The target is a phage protein, possibly a single domain of it. The site is mostly loops, with neighbouring strands and a little helix, and it mixes aromatic side chains with charged ones. The binder is a nanobody of 120 residues.

The target sequence is: MGVLFKKDTITIYNKYYSTKDDIDKYQRTVIKGVNWQGKKHATVSDKGLLLADSTLIFIDKLDNYISPKKFAKLSDPERPNYFTFTQGDKIVKGEVYFEITGVKPYRVADLEQNFDDVIDVKSVSIMDTHMEVEGV

The starting nanobody is: EVQLVESGGGLVQAGGSLRLSCAASGFTVSGSIATWYRQAPGKEREWVAAIDPGNFLMYADSVKGRFTISRDNSKNTVYLQMNSLKPEDTAVYYCNVLKFPGSADYDEYWGQGTQVTVSS

A model of the two together, with the target as the first chain:
Amino acid sequence: MGVLFKKDTITIYNKYYSTKDDIDKYQRTVIKGVNWQGKKHATVSDKGLLLADSTLIFIDKLDNYISPKKFAKLSDPERPNYFTFTQGDKIVKGEVYFEITGVKPYRVADLEQNFDDVIDVKSVSIMDTHMEVEGV
Amino acid sequence: EVQLVESGGGLVQAGGSLRLSCAASGFTVSGSIATWYRQAPGKEREWVAAIDPGNFLMYADSVKGRFTISRDNSKNTVYLQMNSLKPEDTAVYYCNVLKFPGSADYDEYWGQGTQVTVSS
């Protein structure tokens, strides 16, 4: 039994270290058939009421998902076959073709400026039949 | 053999218009990111306009509302329509294309550039 109501699409950007070019890079993967649930919540703090958005994404277990540790060890030829969810990776709602190259206008900040539903991965829970990704 | 050839530059009066072309061969522009850059004498090269494979458009603040980037897949060509030209737009304009062959790594290609001169 997989994810119910899986009409959404997301685009995940996995940060990795390129040994070839000796820099951090991002790999873009489009994942169809997910459930995106955004919600607002309020948190009381010493400075008063804080309003924050959070997102929960429900995703079927996929053969091309691997753990963050395994993803970090992939060779350059292997890496395009897989994706992961690591704290600090970016997710955008929808099928997005924007690539992050690190050079203006293709920086992470440019992604965040030009797309409304960009979140950072906070955590991933692996369940028996699916994955649950939380981001903010 | 990947080639990018810019054309359409020239001398134009302030307030005038030019259309630059960037004709690609050896790959399709529909699967690539195209960016126009410009460089004035003594200045660093700066980005001007960009289009991604999904036709998402971006413009530098200095050209918004005056310049339009577009793509014609049937001619494998990217265009920069430049209207309301100002002397500050005088520069060599370069076409840049990034091709992603199935990984986050990309091949980067540049044209030779085309001169745009805007007289007052």

Numbering runs sequentially along each chain and follows no antibody scheme. All structures and binding effects here are predicted by computer, and none is measured.

What happens with I33Q/A104P, when the binder's I33 in CDR1 rests against target E99 and Y106, and its A104 in CDR3 against target Y16 and Q27? Computed binding goes down sharply. The mutant has no reliable placement on the target, and the pair cannot tell us which mutation is responsible. The starting design remains the running best.

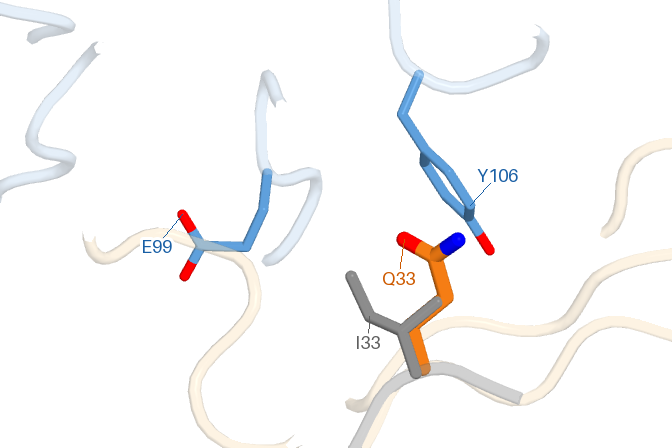
I33Q is overlaid on the earlier pose, with the old side chain gray, the new one orange, and target E99 and Y106 blue. Only one of the repeated predictions is pictured each time, with dashes for its possible hydrogen bonds; the description keeps to bonds found in a majority of the models.

How does G102R/D105E fare in CDR3, where G102 grazes target P80, and D105 forms a salt bridge with target K25 near the like charges of D21 and D76? It ranks higher and becomes the running best. R102 lies against P80 and hydrogen-bonds to the D76 backbone, while E105 keeps the bridge and is no longer close to D76. Binder S103 trades its P80 contact for a bond to the target's R28 backbone, and A104 leaves target Q27. Added bonds and reduced repulsion may both contribute.

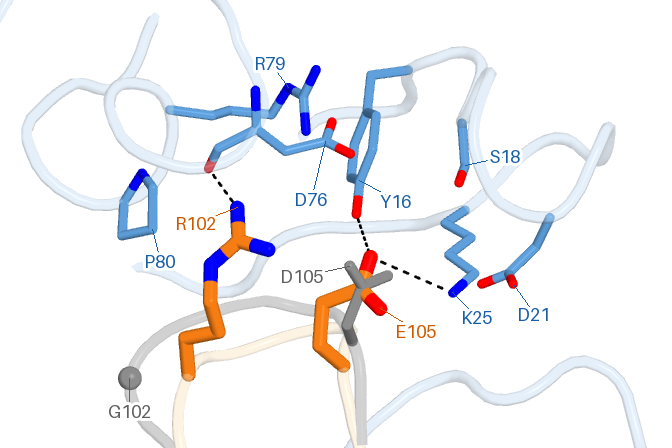
G102R/D105E is shown with target D21, K25, D76 and P80.

Now consider F56S/S103T: F56 in CDR2 leans on target N114 and F115, while S103 touches target Q27 and hydrogen-bonds to E99 and the R28 backbone. Which way does it go? The predicted effect is negative. S56 hardly reaches F115, T103 lacks the E99 bond, and binder R102 loses its bond to D76. Lost packing and lost bonds are both plausible causes.

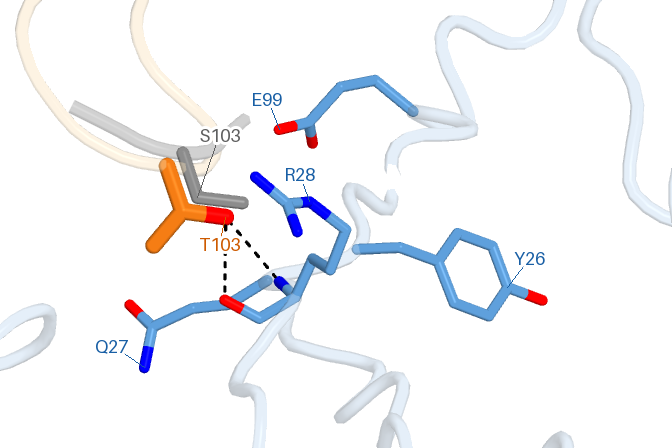
S103T appears beside target Y26, Q27, R28 and E99.

What does D52F do to a CDR2 aspartate that sits against target Y97? The mutant ranks far lower, with no dependable bound structure. A ring might seem a natural partner for tyrosine, but this position may need something small or polar.

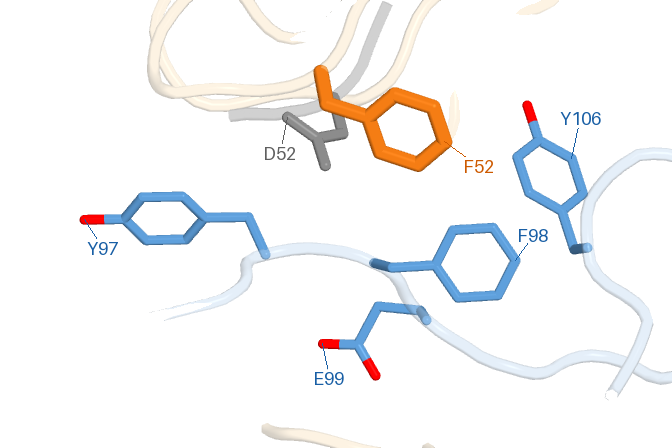
D52F is drawn among target Y97, F98, E99 and Y106.

And F56L/E105T, which replaces both the ring against target N114 and F115 and the salt-bridge partner of target K25? Computed binding is about the same, so the running best stays. L56 keeps both contacts and adds target F98, whereas T105 finds no lasting partner and the binder's own Y106 leaves target T101. A gain and a loss may be cancelling.

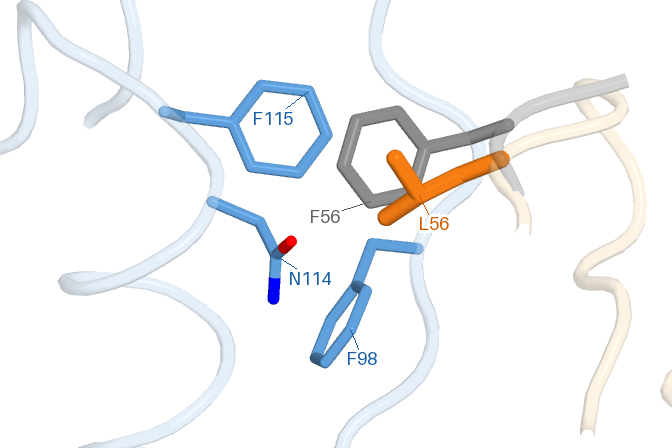
F56L is shown with target F98, N114 and F115.

What follows from F100Y/E105Y in CDR3, given that F100 lies against target E99 and E105 pairs with target K25? The predicted effect is strongly negative, and no trustworthy complex emerges. Extra bulk at either position, or the missing charge, could be the cause.

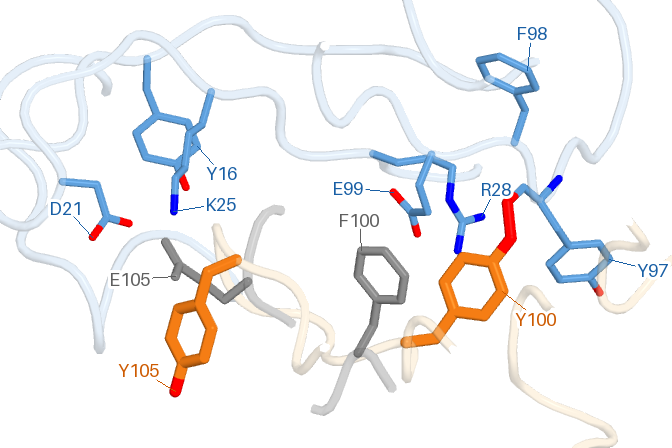
F100Y/E105Y appears with target residues including K25, Y97 and E99.

Binder M58 in CDR2 nestles among target F98, P105, Y106 and N114, and S103 bonds to target R28 and E99. Where does M58L/S103Q land? It ranks far lower and cannot be placed with confidence. Branched leucine may fit poorly where flexible methionine lies, or glutamine may be too long for serine's bonds.

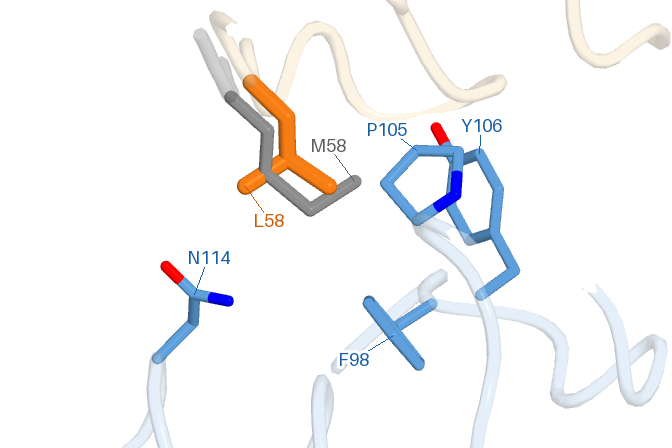
M58L is drawn among target F98, P105, Y106 and N114.

What about I33Y/S103F, changing the isoleucine against target E99 and Y106 along with that same hydrogen-bonding serine? The predicted effect is roughly neutral, and neither mutation is kept. Y33 retains both contacts and adds packing and a backbone bond at target Y97, while binder Y37 bonds to the target's K104 backbone. F103 meets target P80 but lacks serine's bonds, and binder R102 loses P80 and D76. Gains around CDR1 may offset losses in CDR3.

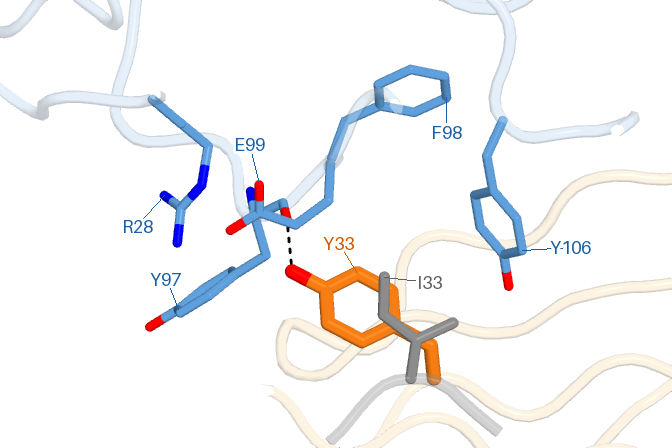
I33Y is shown near target Y97, E99 and Y106.

How does E105H alone affect things, with the glutamate bridging to target K25 yet close to target D21? Computed binding goes down. H105 only brushes target D76, and binder R102 loses its bond there. A mostly uncharged ring is probably a poor partner for lysine, although the threonine mutant suggests that losing the bridge can be tolerated in some settings.

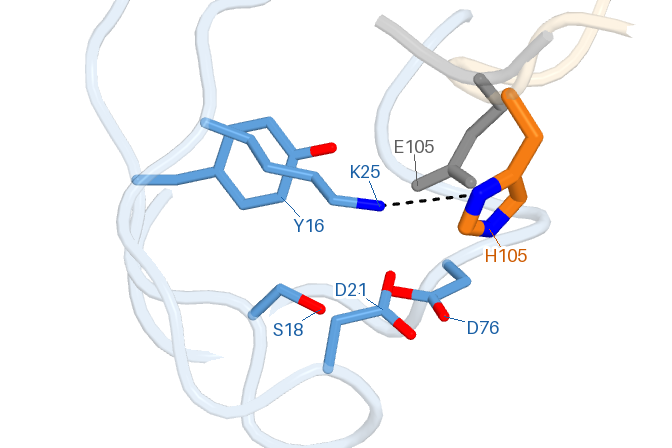
E105H appears near target D21, K25 and D76.

What does I33Q do by itself, at the binder's contact with target E99 and Y106? It ranks far lower, without a credible docked arrangement. A flexible, polar amide may cover the target's tyrosine less well than a branched or aromatic side chain does.

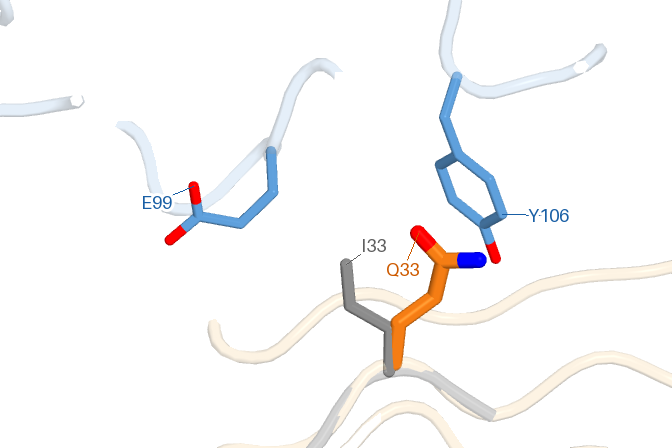
I33Q is overlaid on the earlier pose beside target E99 and Y106.

Suppose the glutamate paired with target K25 undergoes E105P: what then? Computed binding goes down steeply, and the mutant's placement is uncertain. Proline removes the charge and restricts the backbone, which may distort CDR3 at this position.

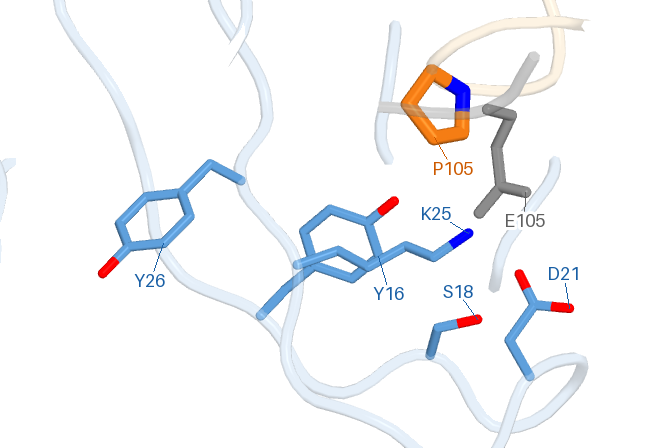
E105P is drawn with target Y16, D21 and K25.

What does A104P do by itself, now that this binder alanine contacts only target Y16? The predicted effect is strongly positive, making this the running best. P104 fits against target Y16, K25, Y26 and Q27. Its ring probably adds surface against these strands while steadying the loop. In hindsight, I33Q is the likely cause of the first mutant's fall.

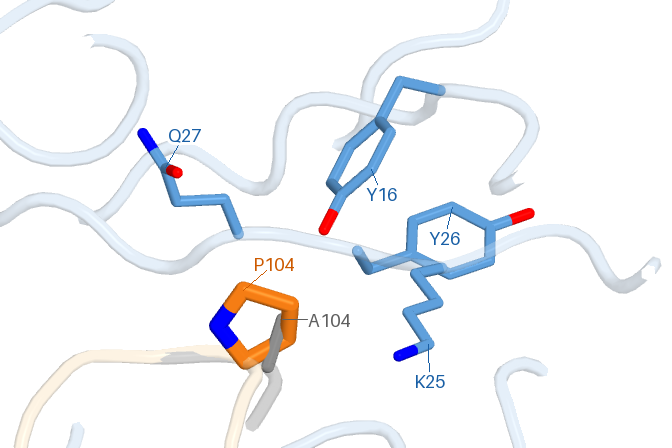
A104P is shown with target Y16, K25, Y26 and Q27.

With that proline carried forward, how does I33Q fare in place of the isoleucine against target E99 and Y106? Once again computed binding goes down sharply, with no reliable complex. The improved CDR3 apparently cannot compensate for glutamine in CDR1.

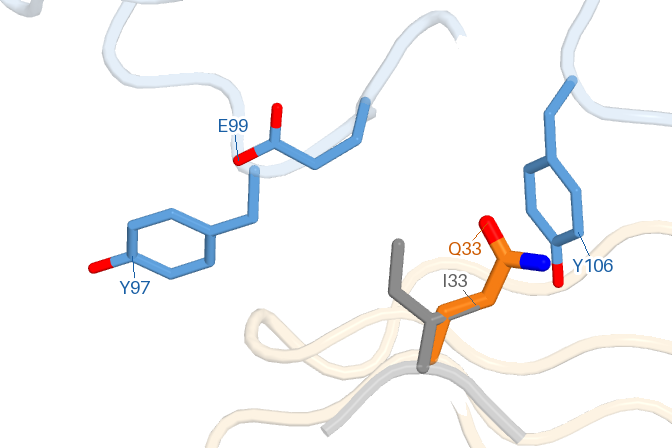
I33Q is overlaid on the earlier pose near target Y97, E99 and Y106.

Binder F56 rests on target N114 and F115, and R102 on target P80. What should we expect of F56H/R102F? The mutant ranks far lower. No convincing pose is found, so contacts cannot say whether the more polar ring at 56 or the loss of arginine at 102 matters more.

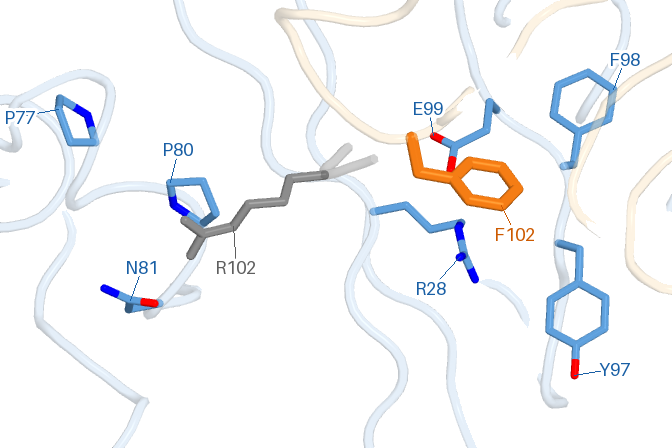
R102F is overlaid on the earlier pose near target P77, P80 and N81.

How about F56L/P104G, altering the ring on target N114 and F115 and the proline against target Y16, K25, Y26 and Q27? The predicted effect is negative. L56 again adds target F98, but G104 makes only a backbone hydrogen bond to Y16. Binder E105 loses its salt bridge, and I33 leaves target E99. Glycine is the likelier cause, since it removes packing and may loosen the loop.

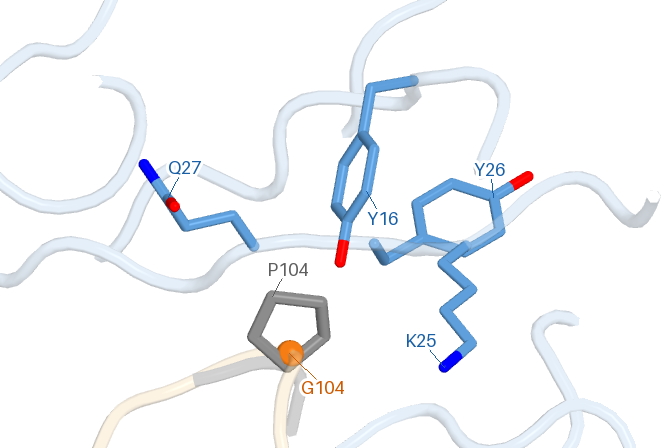
P104G appears beside target Y16, K25, Y26 and Q27.

What comes of D52Y/P53F in CDR2, where D52 now just skims target Y97 and F98 and P53 sits against Y97? Computed binding goes down a long way. Y52 contacts target F98 and Y106 and bonds to the target's P105 backbone, and F53 keeps Y97, but binder M58 loses F98 and Y106. The rings may crowd out the methionine, so new contacts need not mean a better fit.

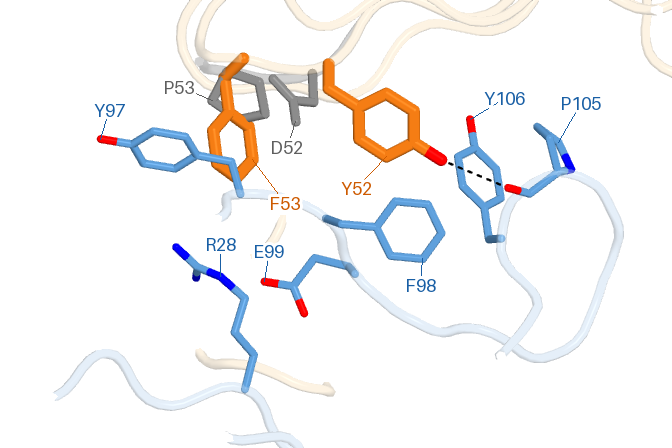
D52Y/P53F is drawn with target Y97, F98, P105 and Y106.

What if F56R puts a charge where phenylalanine meets target N114 and F115? This mutant ranks lower. R56 keeps both contacts and even bonds to the N114 backbone, so the contacts do not explain the result. One possibility is the cost of drawing a charged group out of water.

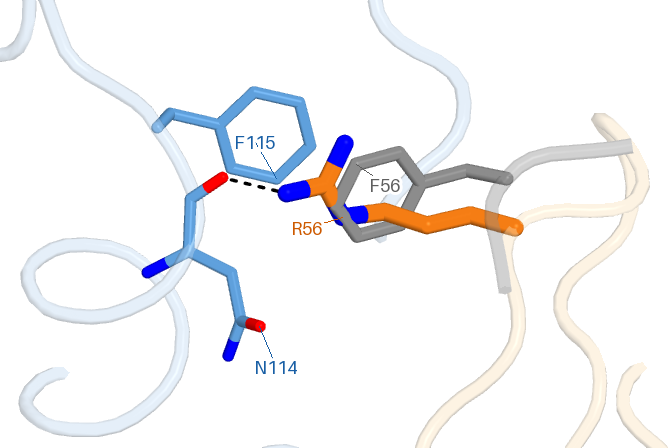
F56R is shown beside target N114 and F115.

And how does I33T/F56L fare, replacing the binder residue against target E99 and Y106 and the one against target N114 and F115? Computed binding goes up, giving a new running best. T33 keeps only target Y106, and L56 adds target F98. Binder D52 gains a bond to the F98 backbone, F100 reaches target T101, and E105 is no longer near target D21. Threonine, branched like isoleucine but smaller, may let the interface settle, though neither mutation is tested alone.

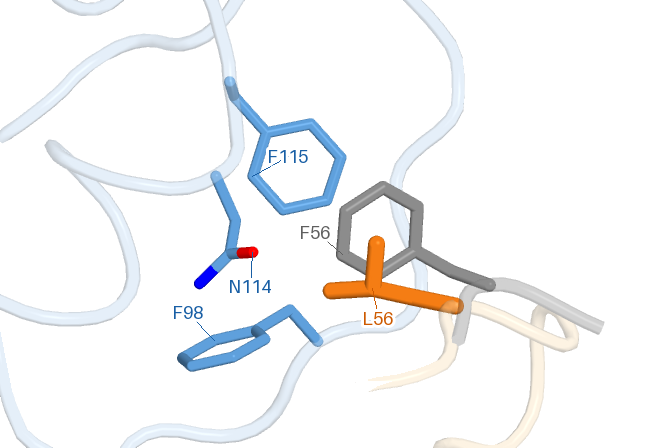
F56L appears among target F98, N114 and F115.

That mutant is the overall best. It carries I33T/F56L/G102R/A104P/D105E, ranks far higher than the start, and has a confidently predicted interface.

Its sequence is: EVQLVESGGGLVQAGGSLRLSCAASGFTVSGSTATWYRQAPGKEREWVAAIDPGNLLMYADSVKGRFTISRDNSKNTVYLQMNSLKPEDTAVYYCNVLKFPRSPEYDEYWGQGTQVTVSS

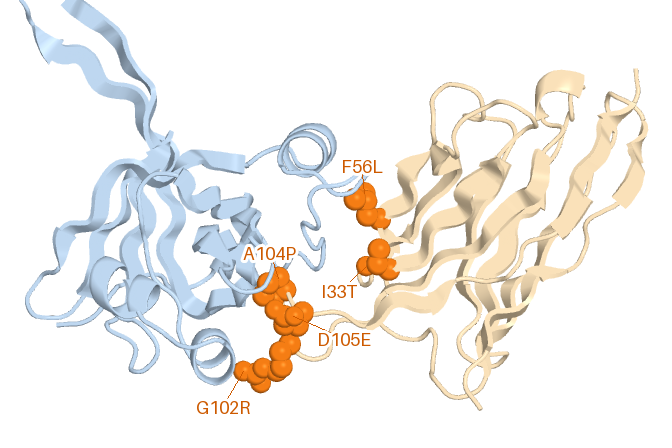
The whole final complex shows the target in pale blue and the binder in pale orange, with side chains that differ from the start as orange spheres.

So what does this target want from a binder? Around the target's F98, P105 and Y106, the predictions favor a close fit from modest side chains: threonine at binder position 33, a hydrogen-bonding T35, small A50 and D52, and flexible M58, flanked by P53 and framework W47. Binder position 56 does best with a hydrophobic residue, leucine or phenylalanine, facing target N114 and F115.

In CDR3, they favor proline at 104 against the target's strands, the clearest single gain. Around it, the best design uses F100 against target E99 and T101, R102 against target P80, a small hydrogen-bonding S103 at target R28 and E99, and an acidic residue at 105 for target K25. The predictions argue against glutamine at binder position 33, large rings at 52, arginine at 56, and histidine or proline at 105. Serine or histidine at 56, leucine at 58, glycine at 104 and tyrosine at 100 or 105 also look unfavorable, though that evidence comes only from paired mutations.